# Reading a nanobody's interface with a bacterial cupin

The surface this nanobody covers runs from a loop near the target's N-terminus onto neighbouring strands and a further loop, mixing prolines and hydrophobic side chains with charged ones. The target is a bacterial cupin type-2 domain-containing protein.

Target: MGSLLTDIPSTLPSEIFQDLVKTDNVRIERIISKGHSTSDSDWYDQTEHEWVLVVKGQAKILFEDGMKELHLKEGDYVNISARQRHKVSWTHPTEETIWLAVFYS

Starting nanobody: QVQLVESGGGLVQAGGSLRLSCAASGSISSFNYMGWYRQAPGKQRELVAVIFKDGGTSYADSVEGRSTISSDNAKNTVYLQLSSLKPEDTAVYYCNAQRFLGYNRRDREDYWGQGTQVTVSS

Every structure and binding outcome here is computed, and none is measured. Numbering is sequential along each chain, with no antibody scheme. All mutations are in the binder, and each mutant is built on and compared with the baseline, the best design so far.

## 1. Arg105→Tyr/Arg106→Asp

In CDR3, Arg105 forms a salt bridge with target Glu15 and lies against Phe17 and Tyr44, while Arg106 rests on target Phe103. Is replacing both beneficial, detrimental or neutral?

Strongly detrimental, by prediction, with no reliable complex emerging. Tyrosine cannot keep the salt bridge, and aspartate brings negative charge to an acidic neighbourhood. Either could be responsible.

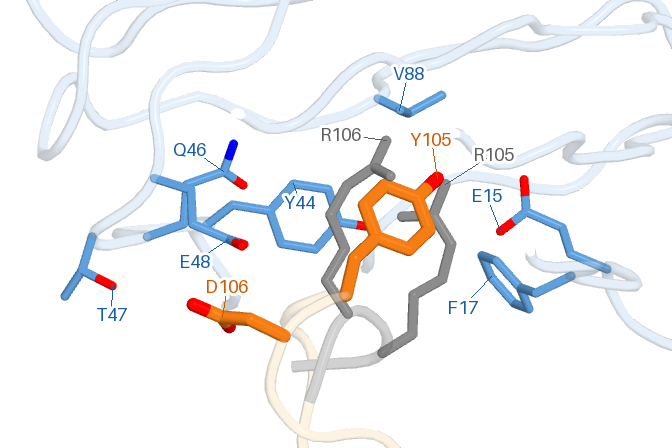
Arg105→Tyr/Arg106→Asp laid onto the earlier pose near target Glu15, Phe17 and Tyr44, with old side chains gray, new ones orange and target residues blue. Only one of the repeated predictions is pictured each time, with dashes for its possible hydrogen bonds; the text follows the consensus of the predictions, so the two can differ.

## 2. Tyr33→Arg/Tyr103→Arg

Tyr33 in CDR1 touches target Ile16 and hydrogen-bonds to the Phe17 backbone. Tyr103 in CDR3 just grazes target Asp42. Should these two arginines go into affinity maturation?

No, predicted binding collapses and the binder cannot be placed with confidence. Tyr33→Arg is the likelier culprit, since it puts a charge beside a hydrophobic residue.

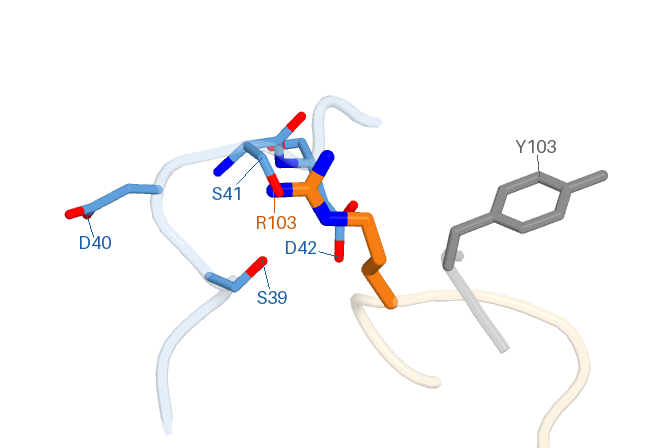
Tyr103→Arg laid onto the earlier pose, near target Asp40 and Asp42.

## 3. Tyr103→Lys/Asn104→Phe/Arg108→Phe

Beside the lightly engaged Tyr103, Asn104 touches target Tyr44. Arg108, also in CDR3, lies on target Phe17 and pairs with Glu29, close to the like-charged Arg27. Would these mutations hurt binding?

Yes, they are predicted to hurt badly, leaving no trustworthy pose. Losing the Glu29 salt bridge may matter, though the mutations cannot be separated.

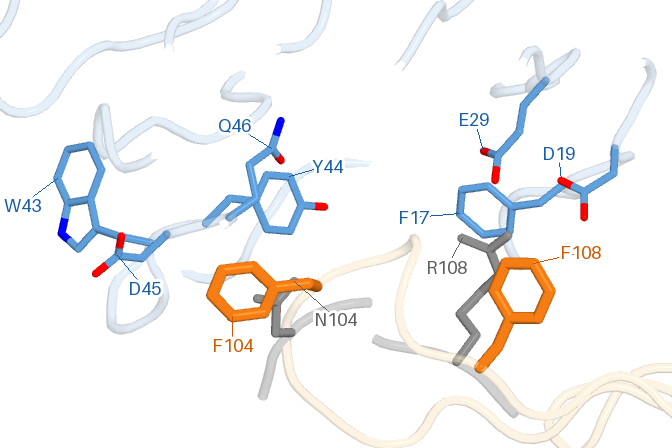
Arg108→Phe and Asn104→Phe with target Phe17, Glu29 and Tyr44.

## 4. Phe52→Trp/Tyr103→Asn/Arg108→Gln

Phe52 in CDR2 nestles against target Pro13, Ser14 and Ile16. What happens to complex formation if it grows while Tyr103, by target Asp42, and Arg108, paired with target Glu29, become amides?

It is predicted to be heavily disfavoured, again without a dependable structure. Tryptophan may fit poorly, and glutamine cannot supply arginine's charge.

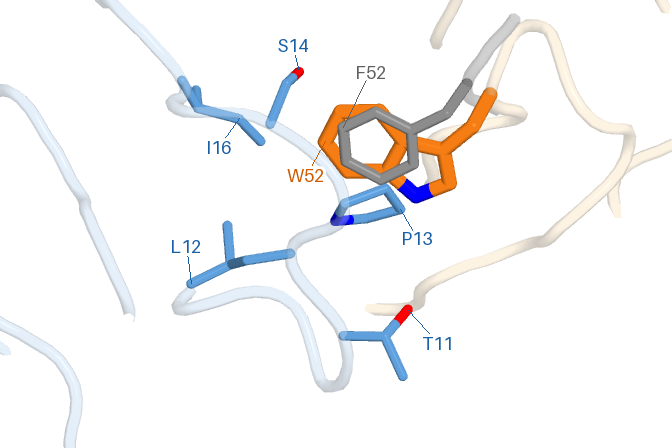
Phe52→Trp beside target Pro13, Ser14 and Ile16.

## 5. Gly56→Gln

Gly56 in CDR2 makes no lasting contact with the target. How would a binder with glutamine here fare?

Likely better than the baseline. Gln56 reaches target Thr11 and Pro13, and binder Ser58 gains a hydrogen bond to the target's Ser10 backbone. The side chain seems to fill unused space along this loop. This mutant becomes the baseline.

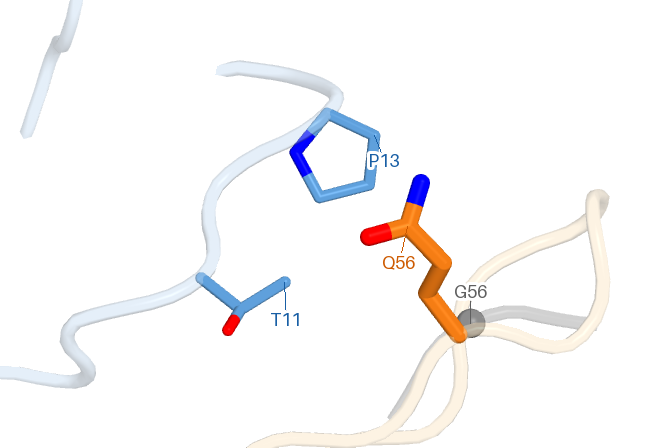
Gly56→Gln with target Thr11 and Pro13.

## 6. Arg106→Ala/Arg108→Lys

In this baseline, Arg106 pairs with target Glu50 as well as touching Phe103, and Arg108 still engages target Phe17 and Glu29. Should we prioritize this mutant?

No, predicted binding falls. Ala106 touches target Gln46 and Phe103 but gives up the salt bridge, while Lys108 keeps arginine's partners. The lost charge pair is a tempting explanation, but two things have changed.

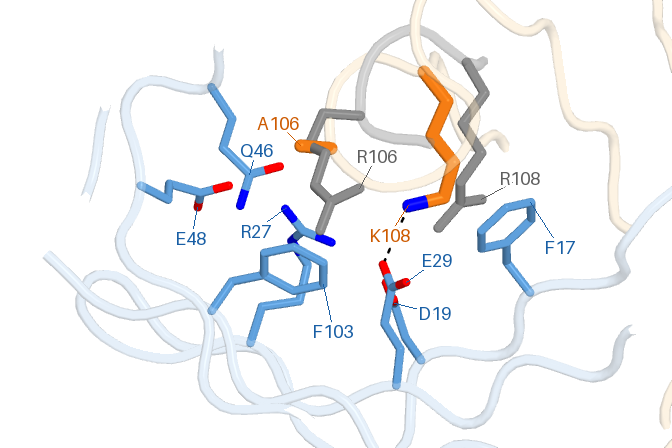
Arg106→Ala/Arg108→Lys near target Phe17, Glu29 and Phe103.

## 7. Arg108→Lys

Now only Arg108 changes, at its site by target Phe17 and Glu29. Is lysine beneficial, detrimental or neutral?

Detrimental, the prediction says, so the previous loss need not involve Ala106. Lysine keeps the same partners, although binder Gln56 and Tyr103 slip off target Thr11 and Asp42, respectively. The contacts leave the cause unclear. Perhaps arginine's flat guanidinium suits an aromatic ring and a carboxylate better than a compact amine does.

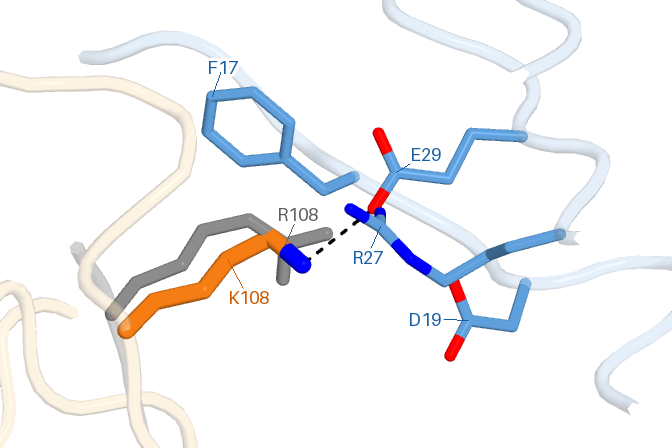
Arg108→Lys among target Phe17, Asp19, Arg27 and Glu29.

## 8. Phe52→Tyr/Tyr103→Val/Arg106→Trp

Phe52 here touches target Leu12, Pro13 and Ile16, Tyr103 touches target Asp42, and Arg106 pairs with target Glu50. Does this trio belong in the next round?

No, it is expected to undermine binding. Tyr52 loses target Leu12, and Val103 only brushes target Trp43 and Tyr44. Trp106 spreads over target Arg27, Gln46, Glu48 and Phe103, yet that broad contact evidently does not rescue the combination.

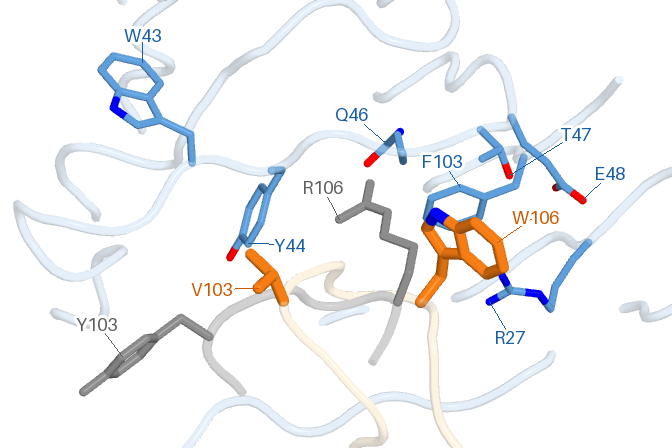
Arg106→Trp and Tyr103→Val near target Arg27, Tyr44 and Phe103.

## 9. Tyr33→Trp/Asp54→Gln/Tyr103→Asp

Tyr33 meets target Ile16 and the Phe17 backbone, Asp54 in CDR2 touches target Pro13, and Tyr103 touches target Asp42. Would replacing them weaken the binder's hold?

Yes, severely, according to the prediction, which finds no convincing complex. Tryptophan may crowd the target strand, or the new aspartate may repel target Asp42.

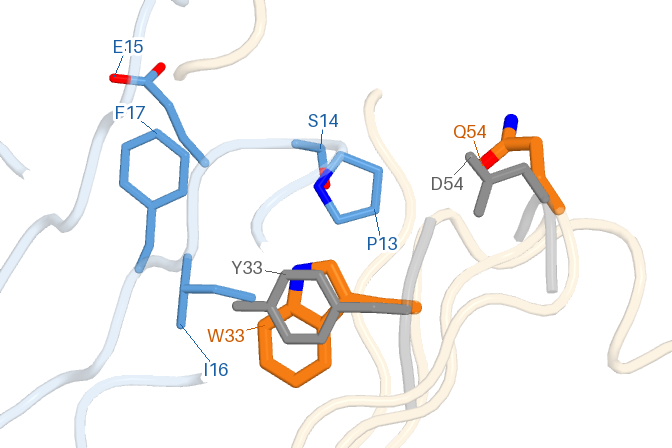
Tyr33→Trp and Asp54→Gln near target Pro13, Ile16 and Phe17.

## 10. Val50→Ile/Tyr103→His

Val50 in CDR2 rests against target Ile16, and Tyr103 against target Asp42. What do these substitutions do to complex formation?

They are predicted to leave it about unchanged. Each new residue keeps its predecessor's partner, as one might expect of similar side chains. The baseline stays.

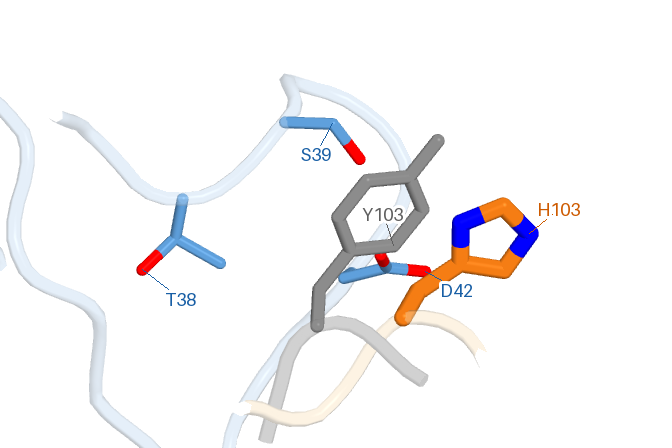
Tyr103→His near target Thr38, Ser39 and Asp42.

## 11. Asp54→Gly/Tyr59→Val

Asp54 touches target Pro13, while Tyr59, also in CDR2, has no persistent partner on the target. How would the binder fare with both made smaller?

Likely better than the baseline. Gly54 loses its contact, and Val59 only skims target Pro9 and Ser10. In the framework, however, binder Asp61 now hydrogen-bonds to the target's Asp7 backbone despite their like charges, and Leu47 replaces Val50 against target Ile16. The binder may be settling differently, with neither mutation clearly responsible. Both enter the baseline.

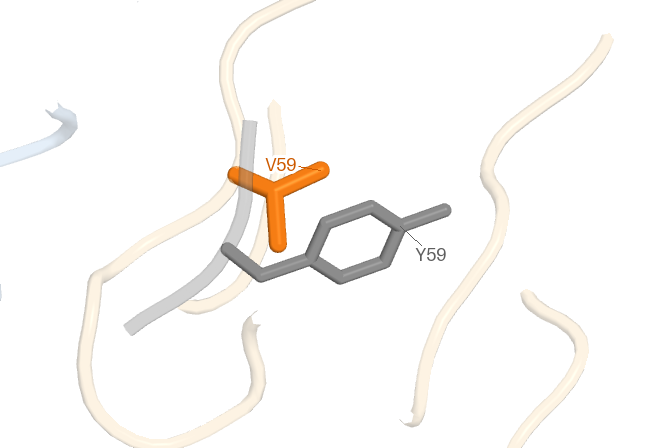
Tyr59→Val, with no target residue close enough to draw.

## 12. Phe52→Trp/Val59→Tyr

Phe52 lies against target Pro13, Ser14 and Ile16, and Val59 skims target Pro9 and Ser10. Is enlarging one and reverting the other a priority?

No, predicted binding drops sharply. Trp52 adds target Leu12 to its contacts and Tyr59 remains peripheral, but the new Asp61 hydrogen bond disappears. Earlier baselines accommodated Tyr59, and both Trp52 mutants fare very poorly, so suspicion falls on the larger ring.

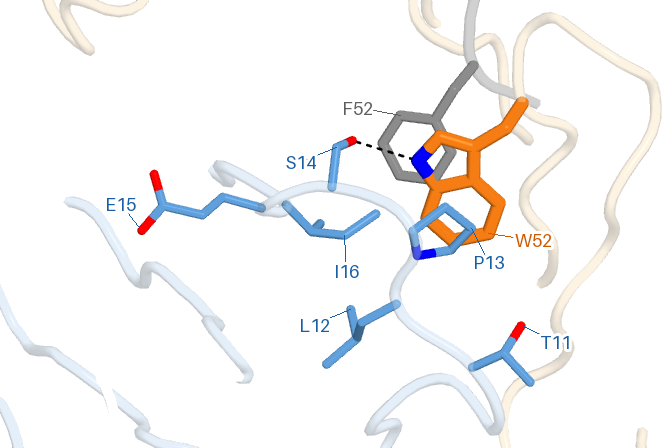
Phe52→Trp with target Leu12, Pro13, Ser14 and Ile16.

## 13. Phe31→Leu/Tyr103→Arg/Arg106→Gly

Phe31 in CDR1 stays clear of the target, Tyr103 touches target Asp42, and Arg106 engages target Glu50 and Phe103. Beneficial, detrimental or neutral?

Beneficial, by prediction. Leu31 stays clear too, Arg103 grazes target Trp43 and Tyr44, and Gly106 grazes target Phe17. Their neighbours gain more: binder Asn104 reaches target Gln46, and Arg105 gains contact with target Tyr44 and a hydrogen bond to Ser33. Binder Tyr33 loses its backbone hydrogen bond.

Glycine may let CDR3 seat better, though no mutation is tested alone. The Glu50 salt bridge appears dispensable, and tolerance of Arg103 strengthens the case against Arg33 in mutant 2. All three mutations join the baseline.

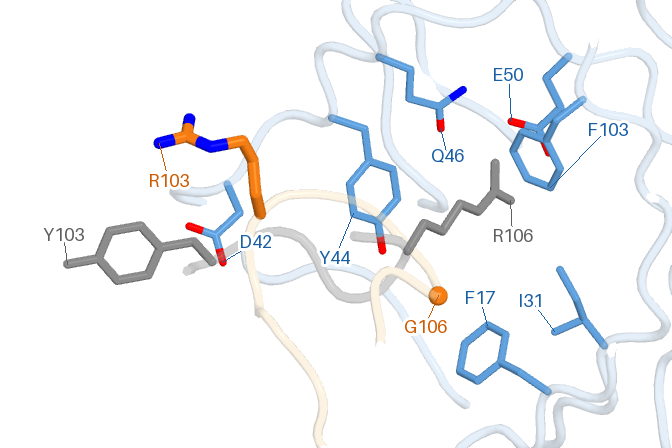
Arg106→Gly and Tyr103→Arg near target Phe17, Tyr44, Glu50 and Phe103.

## 14. Ser58→Tyr

Ser58 in CDR2 touches target Pro9 and hydrogen-bonds to the Thr11 backbone. Should tyrosine go forward?

No, it is predicted to damage binding greatly. Tyr58 touches target Asp7, Ile8 and Pro9, and bonds to the Ile8 backbone instead. Binder Gly42, Gln44 and Arg45 lose backbone hydrogen bonds to target Met1 and Gln18. The bulky ring probably shifts the target's N-terminal stretch against the framework.

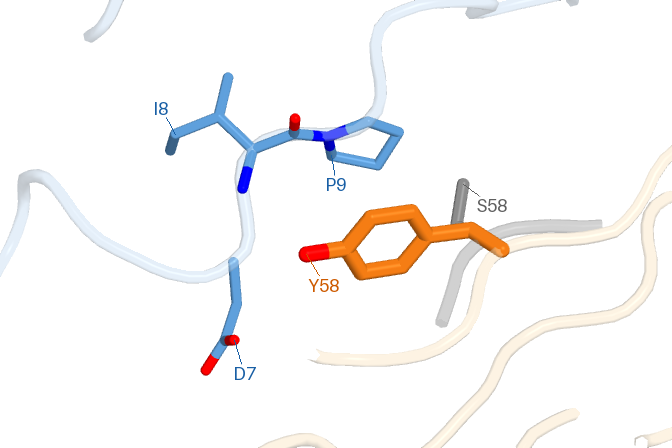
Ser58→Tyr with target Asp7, Ile8 and Pro9, the old binder laid onto the new pose.

## 15. Lys53→Asn/Gln98→Asn

Lys53 in CDR2 has no stable target contact, while Gln98 in CDR3 hydrogen-bonds to the target's Phe17 backbone. Would two asparagines hurt?

Yes, they are predicted to. Asn53 remains out of contact, and Asn98, one methylene shorter than glutamine, seems unable to reach its partner. Binder Tyr33 regains its bond to that backbone, but Phe100 leaves target Phe17 and Arg108 loses a salt bridge to target Asp19. Position 98 is the likelier cause.

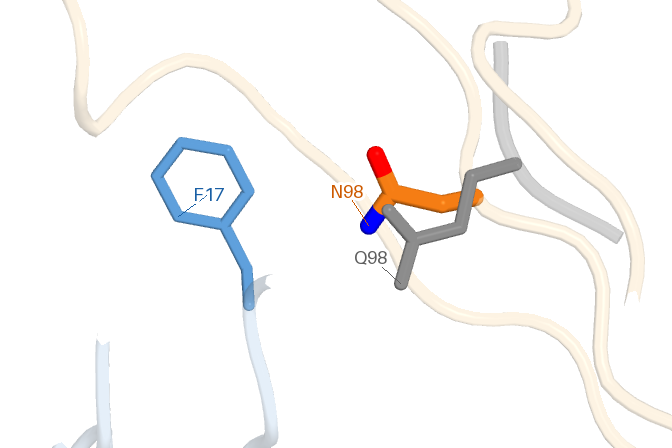
Gln98→Asn beside target Phe17.

## 16. Phe52→Gly/Thr57→Asn/Asn104→Leu

Phe52 covers target Pro13, Ser14 and Ile16, and Thr57 in CDR2 brushes target Thr11 and Pro13. Asn104 touches target Tyr44 and Gln46 and hydrogen-bonds to the Asp45 backbone. How does complex formation respond?

It is predicted to be strongly disfavoured. Gly52 and Asn57 hardly reach the target, and Leu104 keeps only target Gln46. Losing both aromatic packing and a hydrogen bond plausibly explains the drop.

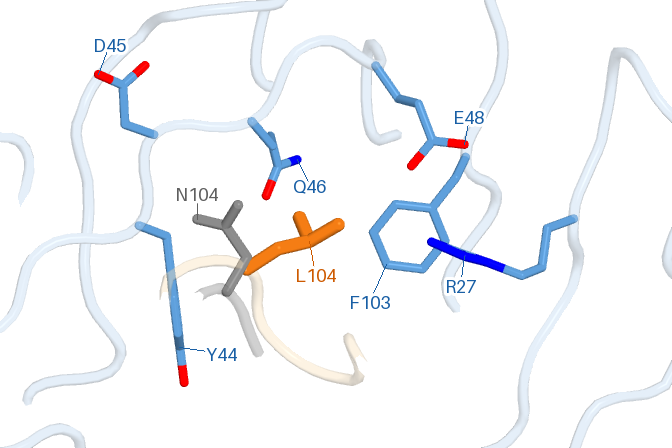
Asn104→Leu near target Tyr44, Asp45 and Gln46.

## What the predictions favour

The best design is mutant 13, which carries Phe31→Leu/Asp54→Gly/Gly56→Gln/Tyr59→Val/Tyr103→Arg/Arg106→Gly. Its interface is confidently modelled, and it is predicted to bind far better than the starting nanobody.

Its sequence: QVQLVESGGGLVQAGGSLRLSCAASGSISSLNYMGWYRQAPGKQRELVAVIFKGGQTSVADSVEGRSTISSDNAKNTVYLQLSSLKPEDTAVYYCNAQRFLGRNRGDREDYWGQGTQVTVSS

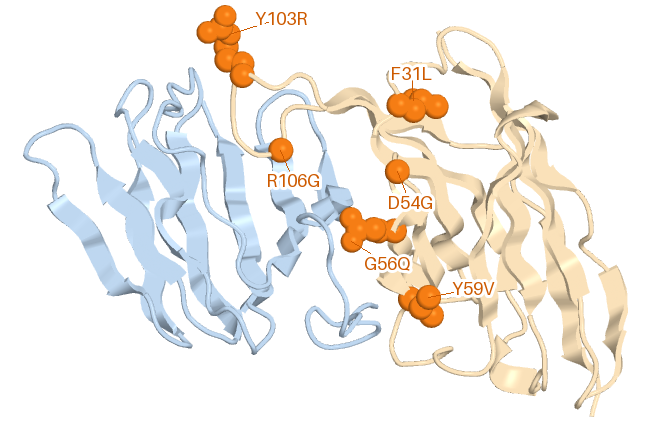
The final complex, with the target pale blue, the binder pale orange and side chains that differ from the start as orange spheres.

Along the target's N-terminal stretch, the predictions favour a close fit: phenylalanine at binder position 52 against target Pro13 and Ile16, glutamine at 56 reaching Pro13, and a small serine at 58 bonding to the Thr11 backbone. The binder's framework contributes too, with Tyr37 and Arg45 at target Gln18, Leu47 at Pro9, and Asp61 and Ser62 at Asp7.

Around target Phe17, they favour the binder's Gln98 for the backbone, Phe100 for the ring, and two arginines that combine packing with charge. Arg105 pairs with target Glu15, and Arg108 with target Asp19 and Glu29. Binder Asn104 supplies an amide for the target's Asp45 backbone. Positions 103 and 106 are more negotiable, and glycine at 106 may help its neighbours engage.

The clearest changes to avoid, each tested alone, are tyrosine at 58 and lysine at 108. With less certainty, since other mutations accompany them, the predictions also argue against replacing Tyr33, Phe52, Gln98, Asn104 or Arg105, and against adding aspartate to CDR3 beside this acidic surface.